A nanobody against Q9FT69, residue by residue

A leucine on a surface loop is the landmark of this site on our target, the protein with UniProt accession Q9FT69. The site also takes in a helix face and a short strand, and we will compare a series of nanobody variants against it. Everything said here about binding comes from scoring predicted complexes, so structures and outcomes alike are computed rather than measured.

The target sequence, possibly one domain of the protein, is: LSTWVAHKDCLVLAATGSGKSLCFQIPALLTGKVVVVISPLISLMHDQCLKLSRHKVSACFLGSGQLDNCIEEKAMQGMYQIIYVCPETVVRLIKPLQKLAKTHGIALFAIDEAHCVSKWGHDFRPHYRKLSVLRENFCASNLEFLEYDVPIMALTATATVNVQEDILESLHLSKET

The starting nanobody is: QLQLVETGGGLVKPGGSLRLSCVVSGFTFSSYNMAWVRQAPGKELEWVSNENPSGGTIYYKDSVKGRFTISTDNAKNTLYLQMSSLKPEDTAVYYCARYSKDWWRTMMDYWGQGTQVTVSS

A model of the two together, with the target as the first chain:
Amino acid sequence: LSTWVAHKDCLVLAATGSGKSLCFQIPALLTGKVVVVISPLISLMHDQCLKLSRHKVSACFLGSGQLDNCIEEKAMQGMYQIIYVCPETVVRLIKPLQKLAKTHGIALFAIDEAHCVSKWGHDFRPHYRKLSVLRENFCASNLEFLEYDVPIMALTATATVNVQEDILESLHLSKET
Amino acid sequence: QLQLVETGGGLVKPGGSLRLSCVVSGFTFSSYNMAWVRQAPGKELEWVSNENPSGGTIYYKDSVKGRFTISTDNAKNTLYLQMSSLKPEDTAVYYCARYSKDWWRTMMDYWGQGTQVTVSS
């Protein structure tokens, strides 16, 4: 958590059910800026939004399983504190998300289940390897309105050293936190 | 007066079937997306299935796909969940819920009181 205050990337290794989702939820609450969470499954995103709704945190998910066509427009207008998206959807939404970063701010990108990026892991998902575009498209050198790169937080409950190294390399994450 | 009332729960042996019903009143049923959500003892709320009654789009949680079928009868303002091949892990209170059109305030704005489903040998 201290790494986030310094505007740097981080890898969070925490057991399932240990509250690792708080690592990206607290920055949204403290800054008033949007947090975008990348997640591999519709059901995981849906369950998280239900949980947050019970705690009166505005959240949505974008992608298949979303029945309301207006949610994407409202999300890009800054109406939700936390936006869950699947990997392929976030890649499609890069330009709208750059606009959202300008108008409302994006506090960080959280890549949940980050082990899905690694072929050495138990749950490889090829679309996760495309997520390096987040660093490329949300850095201060490319977007003049940014004072610093938007931090990327990778989260997983299960990661061997090989998987951890693959996560850092594939997502272009800084080791200095 | 907006109401959602679930019925059809009960005790059933593994492999058995139940059909849950949710009768709604106080709103135009076909204008809202609907969901079945369940909560097992001591567990978090878990989305099960959703449907757009006017659009026919249907999604299921992977663990129930092929075993559960969501459907509607717009003439009766009723949402159904046909459950088959029931397993002990399906034991939960099942809620009918309406998706809010104002997601920024809450995801689901109205809930029924729930109906208990118990799958036990």
């Amino acid at each position: 958590l201290s790494t986030w205050v310094a505007h740097k990337d981080c890898l969070v290794l925490a057991a399932t059910g240990s509250g690792k989702s708080l690592c990206f939820q607290i920055p949204a609450l403290l800054t008033g800026k949007v947090v975008v969470v990348i997640s591999p499954l519709i059901s995981l995103m849906h369950d998280q939004c239900l949980k947050l709704s019970r705690h009166k945190v505005s959240a949505c998910f974008l992608g298949s399983g979303q029945l309301d066509n207006c949610i994407e427009e409202k999300a890009m207008q800054g109406m939700y504190q936390i936006i869950y998206v699947c990997p392929e959807t976030v890649v499609r939404l890069i330009k709208p998300l750059q606009k959202l970063a300008k108008t409302h701010g994006i506090a960080l990108f959280a890549i949940d289940e980050a082990h899905c990026v690694s072929k050495w892991g138990h749950d490889f998902r090829p679309h996760y390897r495309k997520l390096s575009v987040l660093r490329e498209n949300f850095c201060a050198s490319n977007l003049e309105f940014l004072e610093y790169d938007v931090p990327i937080m990778a989260l997983t409950a299960t990661a061997t050293v090989n998987v951890q190294e693959d996560i850092l390399e594939s997502l272009h994450l800084s080791k200095e936190t | 007066q907006l109401q959602l009332v679930e019925t059809g729960g009960g005790l059933v042996k593994p492999g058995g079937s139940l059909r849950l019903s949710c009768v709604v009143s106080g709103f135009t049923f076909s204008s809202y997306n609907m969901a079945w959500v369940r909560q097992a003892p001591g567990k978090e709320l878990e989305w099960v299935s959703n449907e757009n009654p006017s659009g026919g789009t249907i999604y299921y949680k992977d663990s129930v796909k092929g075993r559960f079928t969501i459907s509607t009868d717009n003439a009766k303002n009723t949402l159904y969940l046909q459950m088959s091949s029931l397993k002990p892990e399906d034991t939960a209170v099942y809620y009918c819920a309406r998706y809010s059109k104002d997601w920024w305030r809450t995801m689901m704005d109205y809930w029924g009181q729930g109906t208990q489903v118990t799958v036990s040998s």

Numbering runs sequentially along each chain and follows no antibody scheme. The landmark is target Leu67, which the binder surrounds with Asn33 from CDR1 and Asn50, Thr57 and Tyr59 from CDR2. The target helix carrying His46 and Leu50 meets both CDR3 and the framework. Binder Trp103 and Trp104, also in CDR3, cover a patch that includes target Phe61, Met79 and Tyr80. Each design is made from the best so far, the incumbent, and compared with it.

We begin with Met108Trp in CDR3, which scores far below the starting design. The methionine rests against target Leu50, whereas with tryptophan the binder has no reliable placement. The double ring may be too bulky for the space beside the helix.

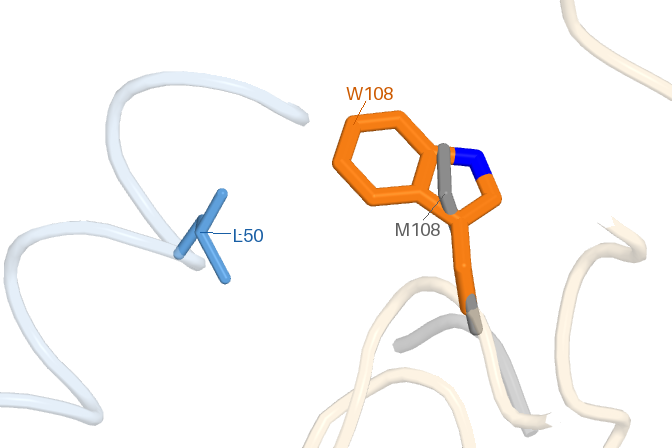
Met108Trp near target Leu50, with the old binder laid onto the new pose, the old side chain gray, the new one orange and the target blue. Each close-up shows one of several predicted models, with close polar atoms joined by dashes; a bond that most other predictions lack is treated as absent in the text.

Met108Arg is predicted to bind much worse than the start. The complex is too uncertain to tell us what replaces the contact with target Leu50. A plausible reading is that a charged group is costly to bury against a leucine.

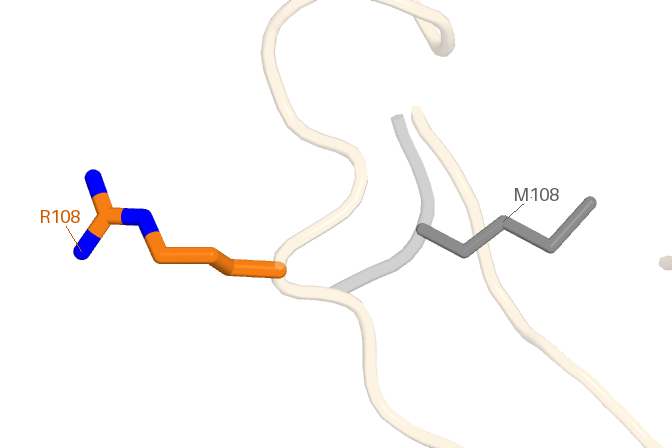
Met108Arg, with the old binder overlaid on the new pose.

Met108Phe scores above the start and becomes the incumbent. Phenylalanine keeps the contact with target Leu50 and also reaches His46. Elsewhere, binder Trp104 trades target Tyr80 for Ser58, binder Val37 leaves target Leu50, and binder Lys61 loses its salt bridge to target Asp47. A single flat, nonpolar ring seems to fit the helix well enough to outweigh those losses.

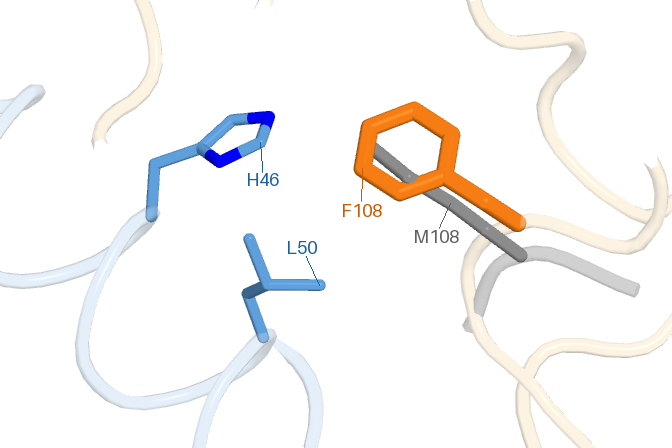
Met108Phe with target His46 and Leu50.

In CDR1, Asn33His is predicted to be strongly deleterious. Asparagine lies against target Leu67, while the histidine design yields no trustworthy arrangement. The larger ring may crowd the target loop.

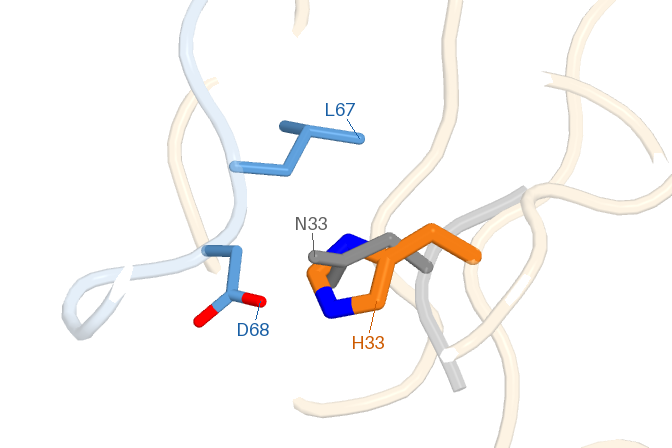
Asn33His beside target Leu67 and Asp68.

Back in CDR3, Phe108Ile is far inferior by the score. The ring spans target His46 and Leu50, and without it the model cannot place the binder with confidence. Hydrophobicity alone appears insufficient here. Isoleucine branches close to the backbone and may lack the reach of phenylalanine or methionine.

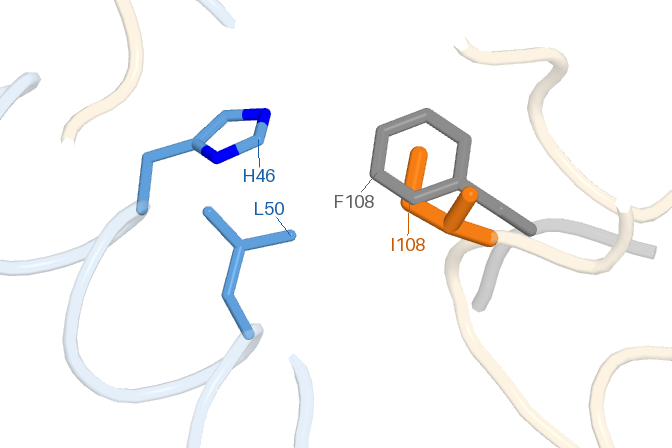
Phe108Ile with target His46 and Leu50.

Met34Leu, in CDR1, gives a much poorer predicted binder. The methionine has no consistent contact with the target, yet the leucine design has no dependable pose. The contacts do not explain this, although the methionine may support the loop from inside the nanobody.

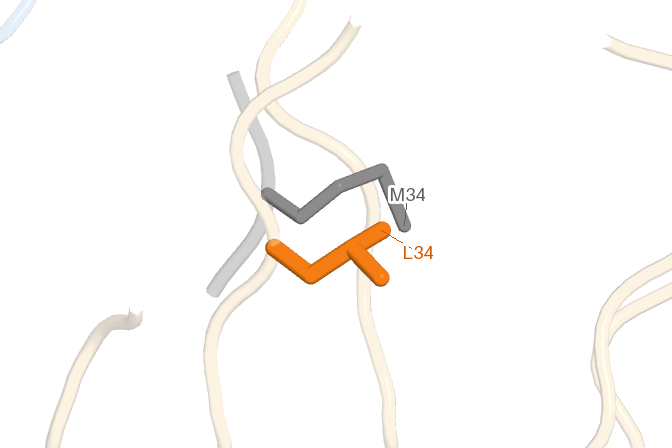
A close view of Met34Leu in the binder.

Thr57Arg, in CDR2, is predicted to bind better and is carried forward with Phe108. Threonine simply leans on target Leu67. Arginine keeps that contact and adds hydrogen bonds to target Asn69 and the backbone of Gln66, while binder Trp104 returns from target Ser58 to Tyr80. The gain probably reflects arginine's construction: a long stem that can lie along the leucine, and a polar tip that reaches its neighbours.

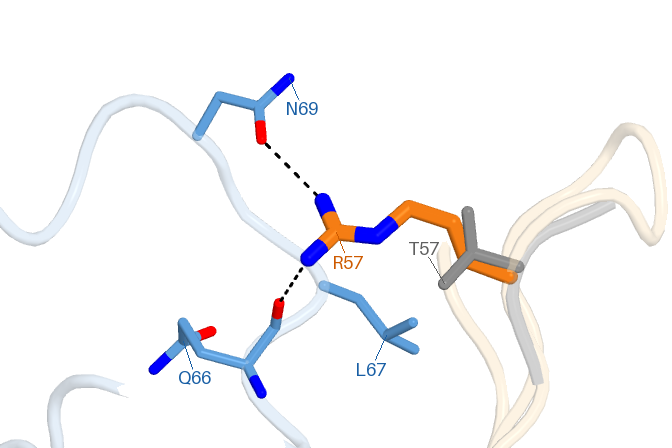
Thr57Arg among target Gln66, Leu67 and Asn69.

Trp104Leu, in CDR3, scores far below the incumbent. Both side chains touch target Met79 and Tyr80, so the visible differences lie elsewhere. Binder Glu44, Trp47 and Tyr59 gain interactions with the target helix. However, binder Asn50 and Arg57 lose their hydrogen bonds to the target loop's backbone, and Arg57 comes away from target Leu67. The shorter, branched leucine may shift the whole binder at the expense of its hold on that loop.

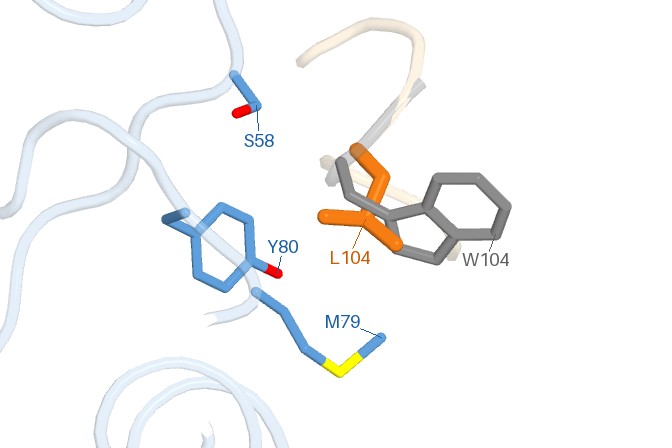
Trp104Leu with target Ser58, Met79 and Tyr80.

The pair Glu51Ile/Trp104Met is superior by the score, and both substitutions join the incumbent. In CDR2, position 51 only grazes target Leu67, before and after. Methionine at 104 meets target Met79 and Tyr80 just as tryptophan does. These contacts offer no explanation, and this design alone cannot divide the credit.

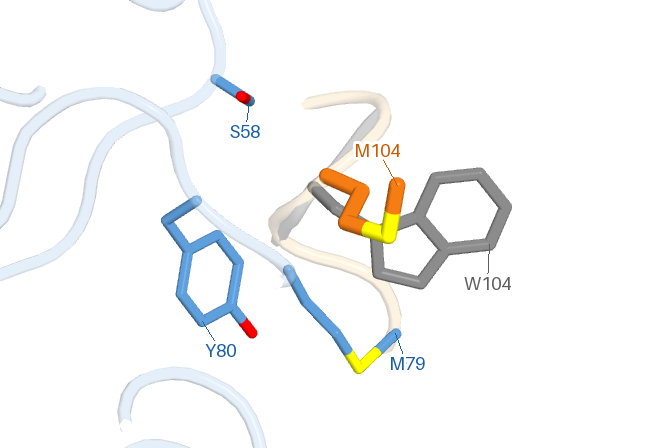
The Trp104Met substitution with target Ser58, Met79 and Tyr80.

Tyr59Asn, in CDR2, is predicted to be neutral, so tyrosine stays. Its ring covers target Ser64, Gly65 and Leu67, whereas asparagine reaches only Gly65. Binder Arg57 meanwhile exchanges its hydrogen bond to target Asn69 for one to the backbone of Ser64. Either the ring's extra coverage contributes little, or the rearrangement compensates.

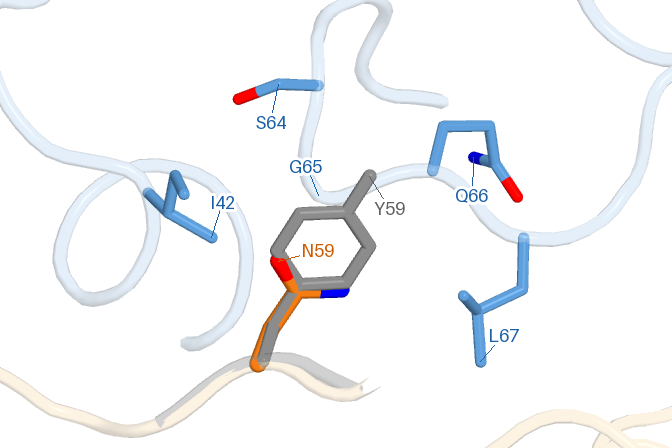
Tyr59Asn with target Ile42, Ser64, Gly65, Gln66 and Leu67.

Met104Trp scores about level with the incumbent, which keeps its methionine. Contact with target Met79 and Tyr80 persists. Binder Tyr59 picks up target Ile42, and binder Arg57 lets go of target Leu67 and Asn69. Because this design restores tryptophan while retaining Ile51, it suggests that Glu51Ile supplies most of the earlier pair's gain. Perhaps a nonpolar residue there supports CDR2 better than a charged one.

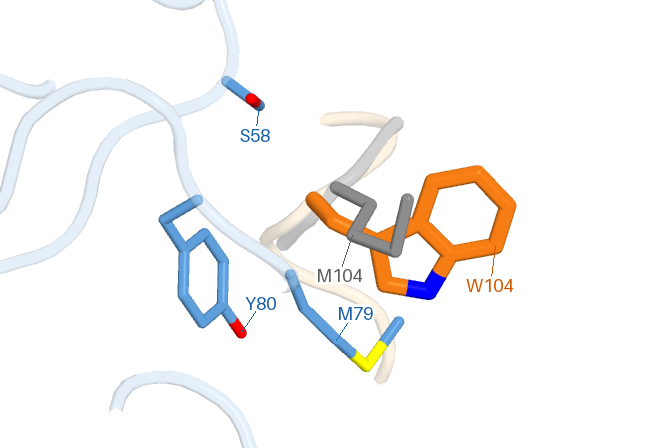
Met104Trp beside target Ser58, Met79 and Tyr80.

Asn33Ile/Ile51Glu is predicted to bind far worse. In the incumbent, Asn33 sits against target Leu67 and Ile51 just brushes it, but the new complex is too uncertain to read. Restoring glutamate probably costs something, and a branched side chain at 33 may fit poorly. We cannot separate the two effects.

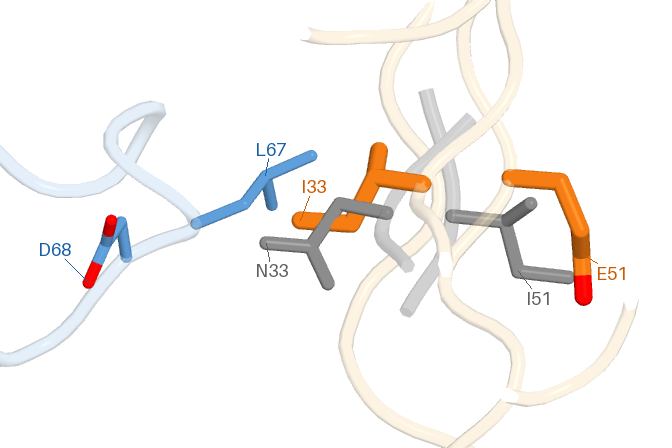
Asn33Ile/Ile51Glu near target Leu67 and Asp68.

Ile51Glu/Met107Gln also falls far below the incumbent in score. Met107, in CDR3, nestles among target His46, Cys49, Leu50 and Phe61, and makes a backbone hydrogen bond to Ser53. No convincing pose remains after the substitutions. A polar amide would plausibly suit that largely nonpolar pocket badly, but with position 51 changing too, glutamine cannot take all the blame.

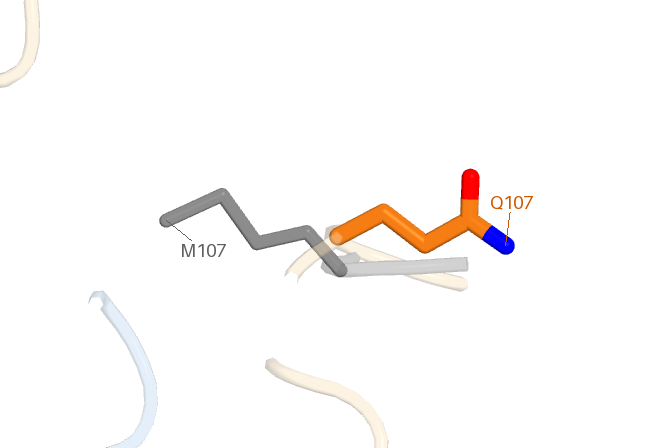
The Met107Gln substitution, with the old binder superimposed on the new pose.

Asn50Thr, in CDR2, is a poorer predicted binder and is not kept. Threonine still touches target Leu67 but lacks asparagine's hydrogen bond to the backbone of Gly65. Binder Arg57 also loses its bond to target Asn69, and binder Trp103 its contact with target Gln66. Threonine is probably too short to stand in for the amide.

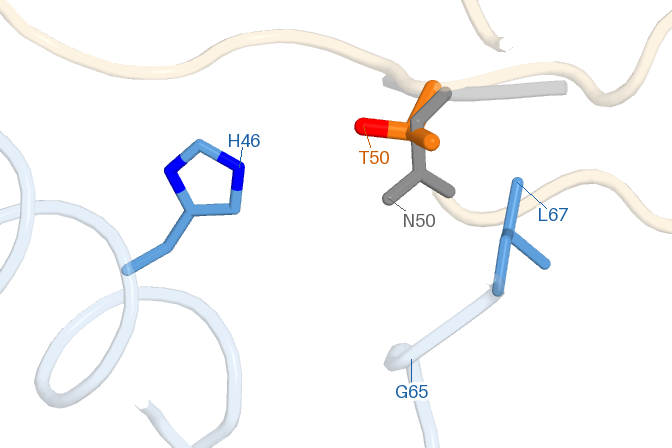
Asn50Thr with target His46, Gly65 and Leu67.

The best design overall therefore carries Glu51Ile/Thr57Arg/Trp104Met/Met108Phe. It scores far above the start, and its interface is predicted with confidence.

Its sequence is: QLQLVETGGGLVKPGGSLRLSCVVSGFTFSSYNMAWVRQAPGKELEWVSNINPSGGRIYYKDSVKGRFTISTDNAKNTLYLQMSSLKPEDTAVYYCARYSKDWMRTMFDYWGQGTQVTVSS

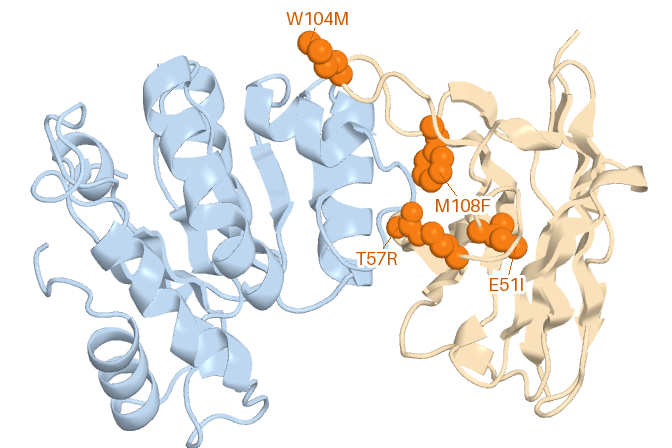
The whole final complex, with the target pale blue, the binder pale orange and the side chains that differ from the start as orange spheres.

So what does this target want from a binder? At the target's His46 and Leu50, the predictions favor nonpolar side chains of the right shape. Phenylalanine leads at binder position 108, methionine follows, and tryptophan, isoleucine and arginine are to be avoided. Binder Met107 is worth keeping, though it is never changed alone. Binder Trp47, Tyr99, Thr106 and Trp111 also meet this helix, and Trp103 covers the neighbouring strand, but their importance is untested. Against target Met79 and Tyr80, the predictions accept methionine or tryptophan at binder position 104 and disfavor leucine.

Around target Leu67, they favor side chains that touch the leucine while hydrogen bonding to the backbone of its loop, namely asparagine at binder position 50 and arginine at 57. Position 59 tolerates either tyrosine or asparagine, whereas 33 is best left as asparagine. Behind the contact surface, the predictions favor binder Met34 and, by inference, Ile51, so even residues that hardly meet the target deserve care.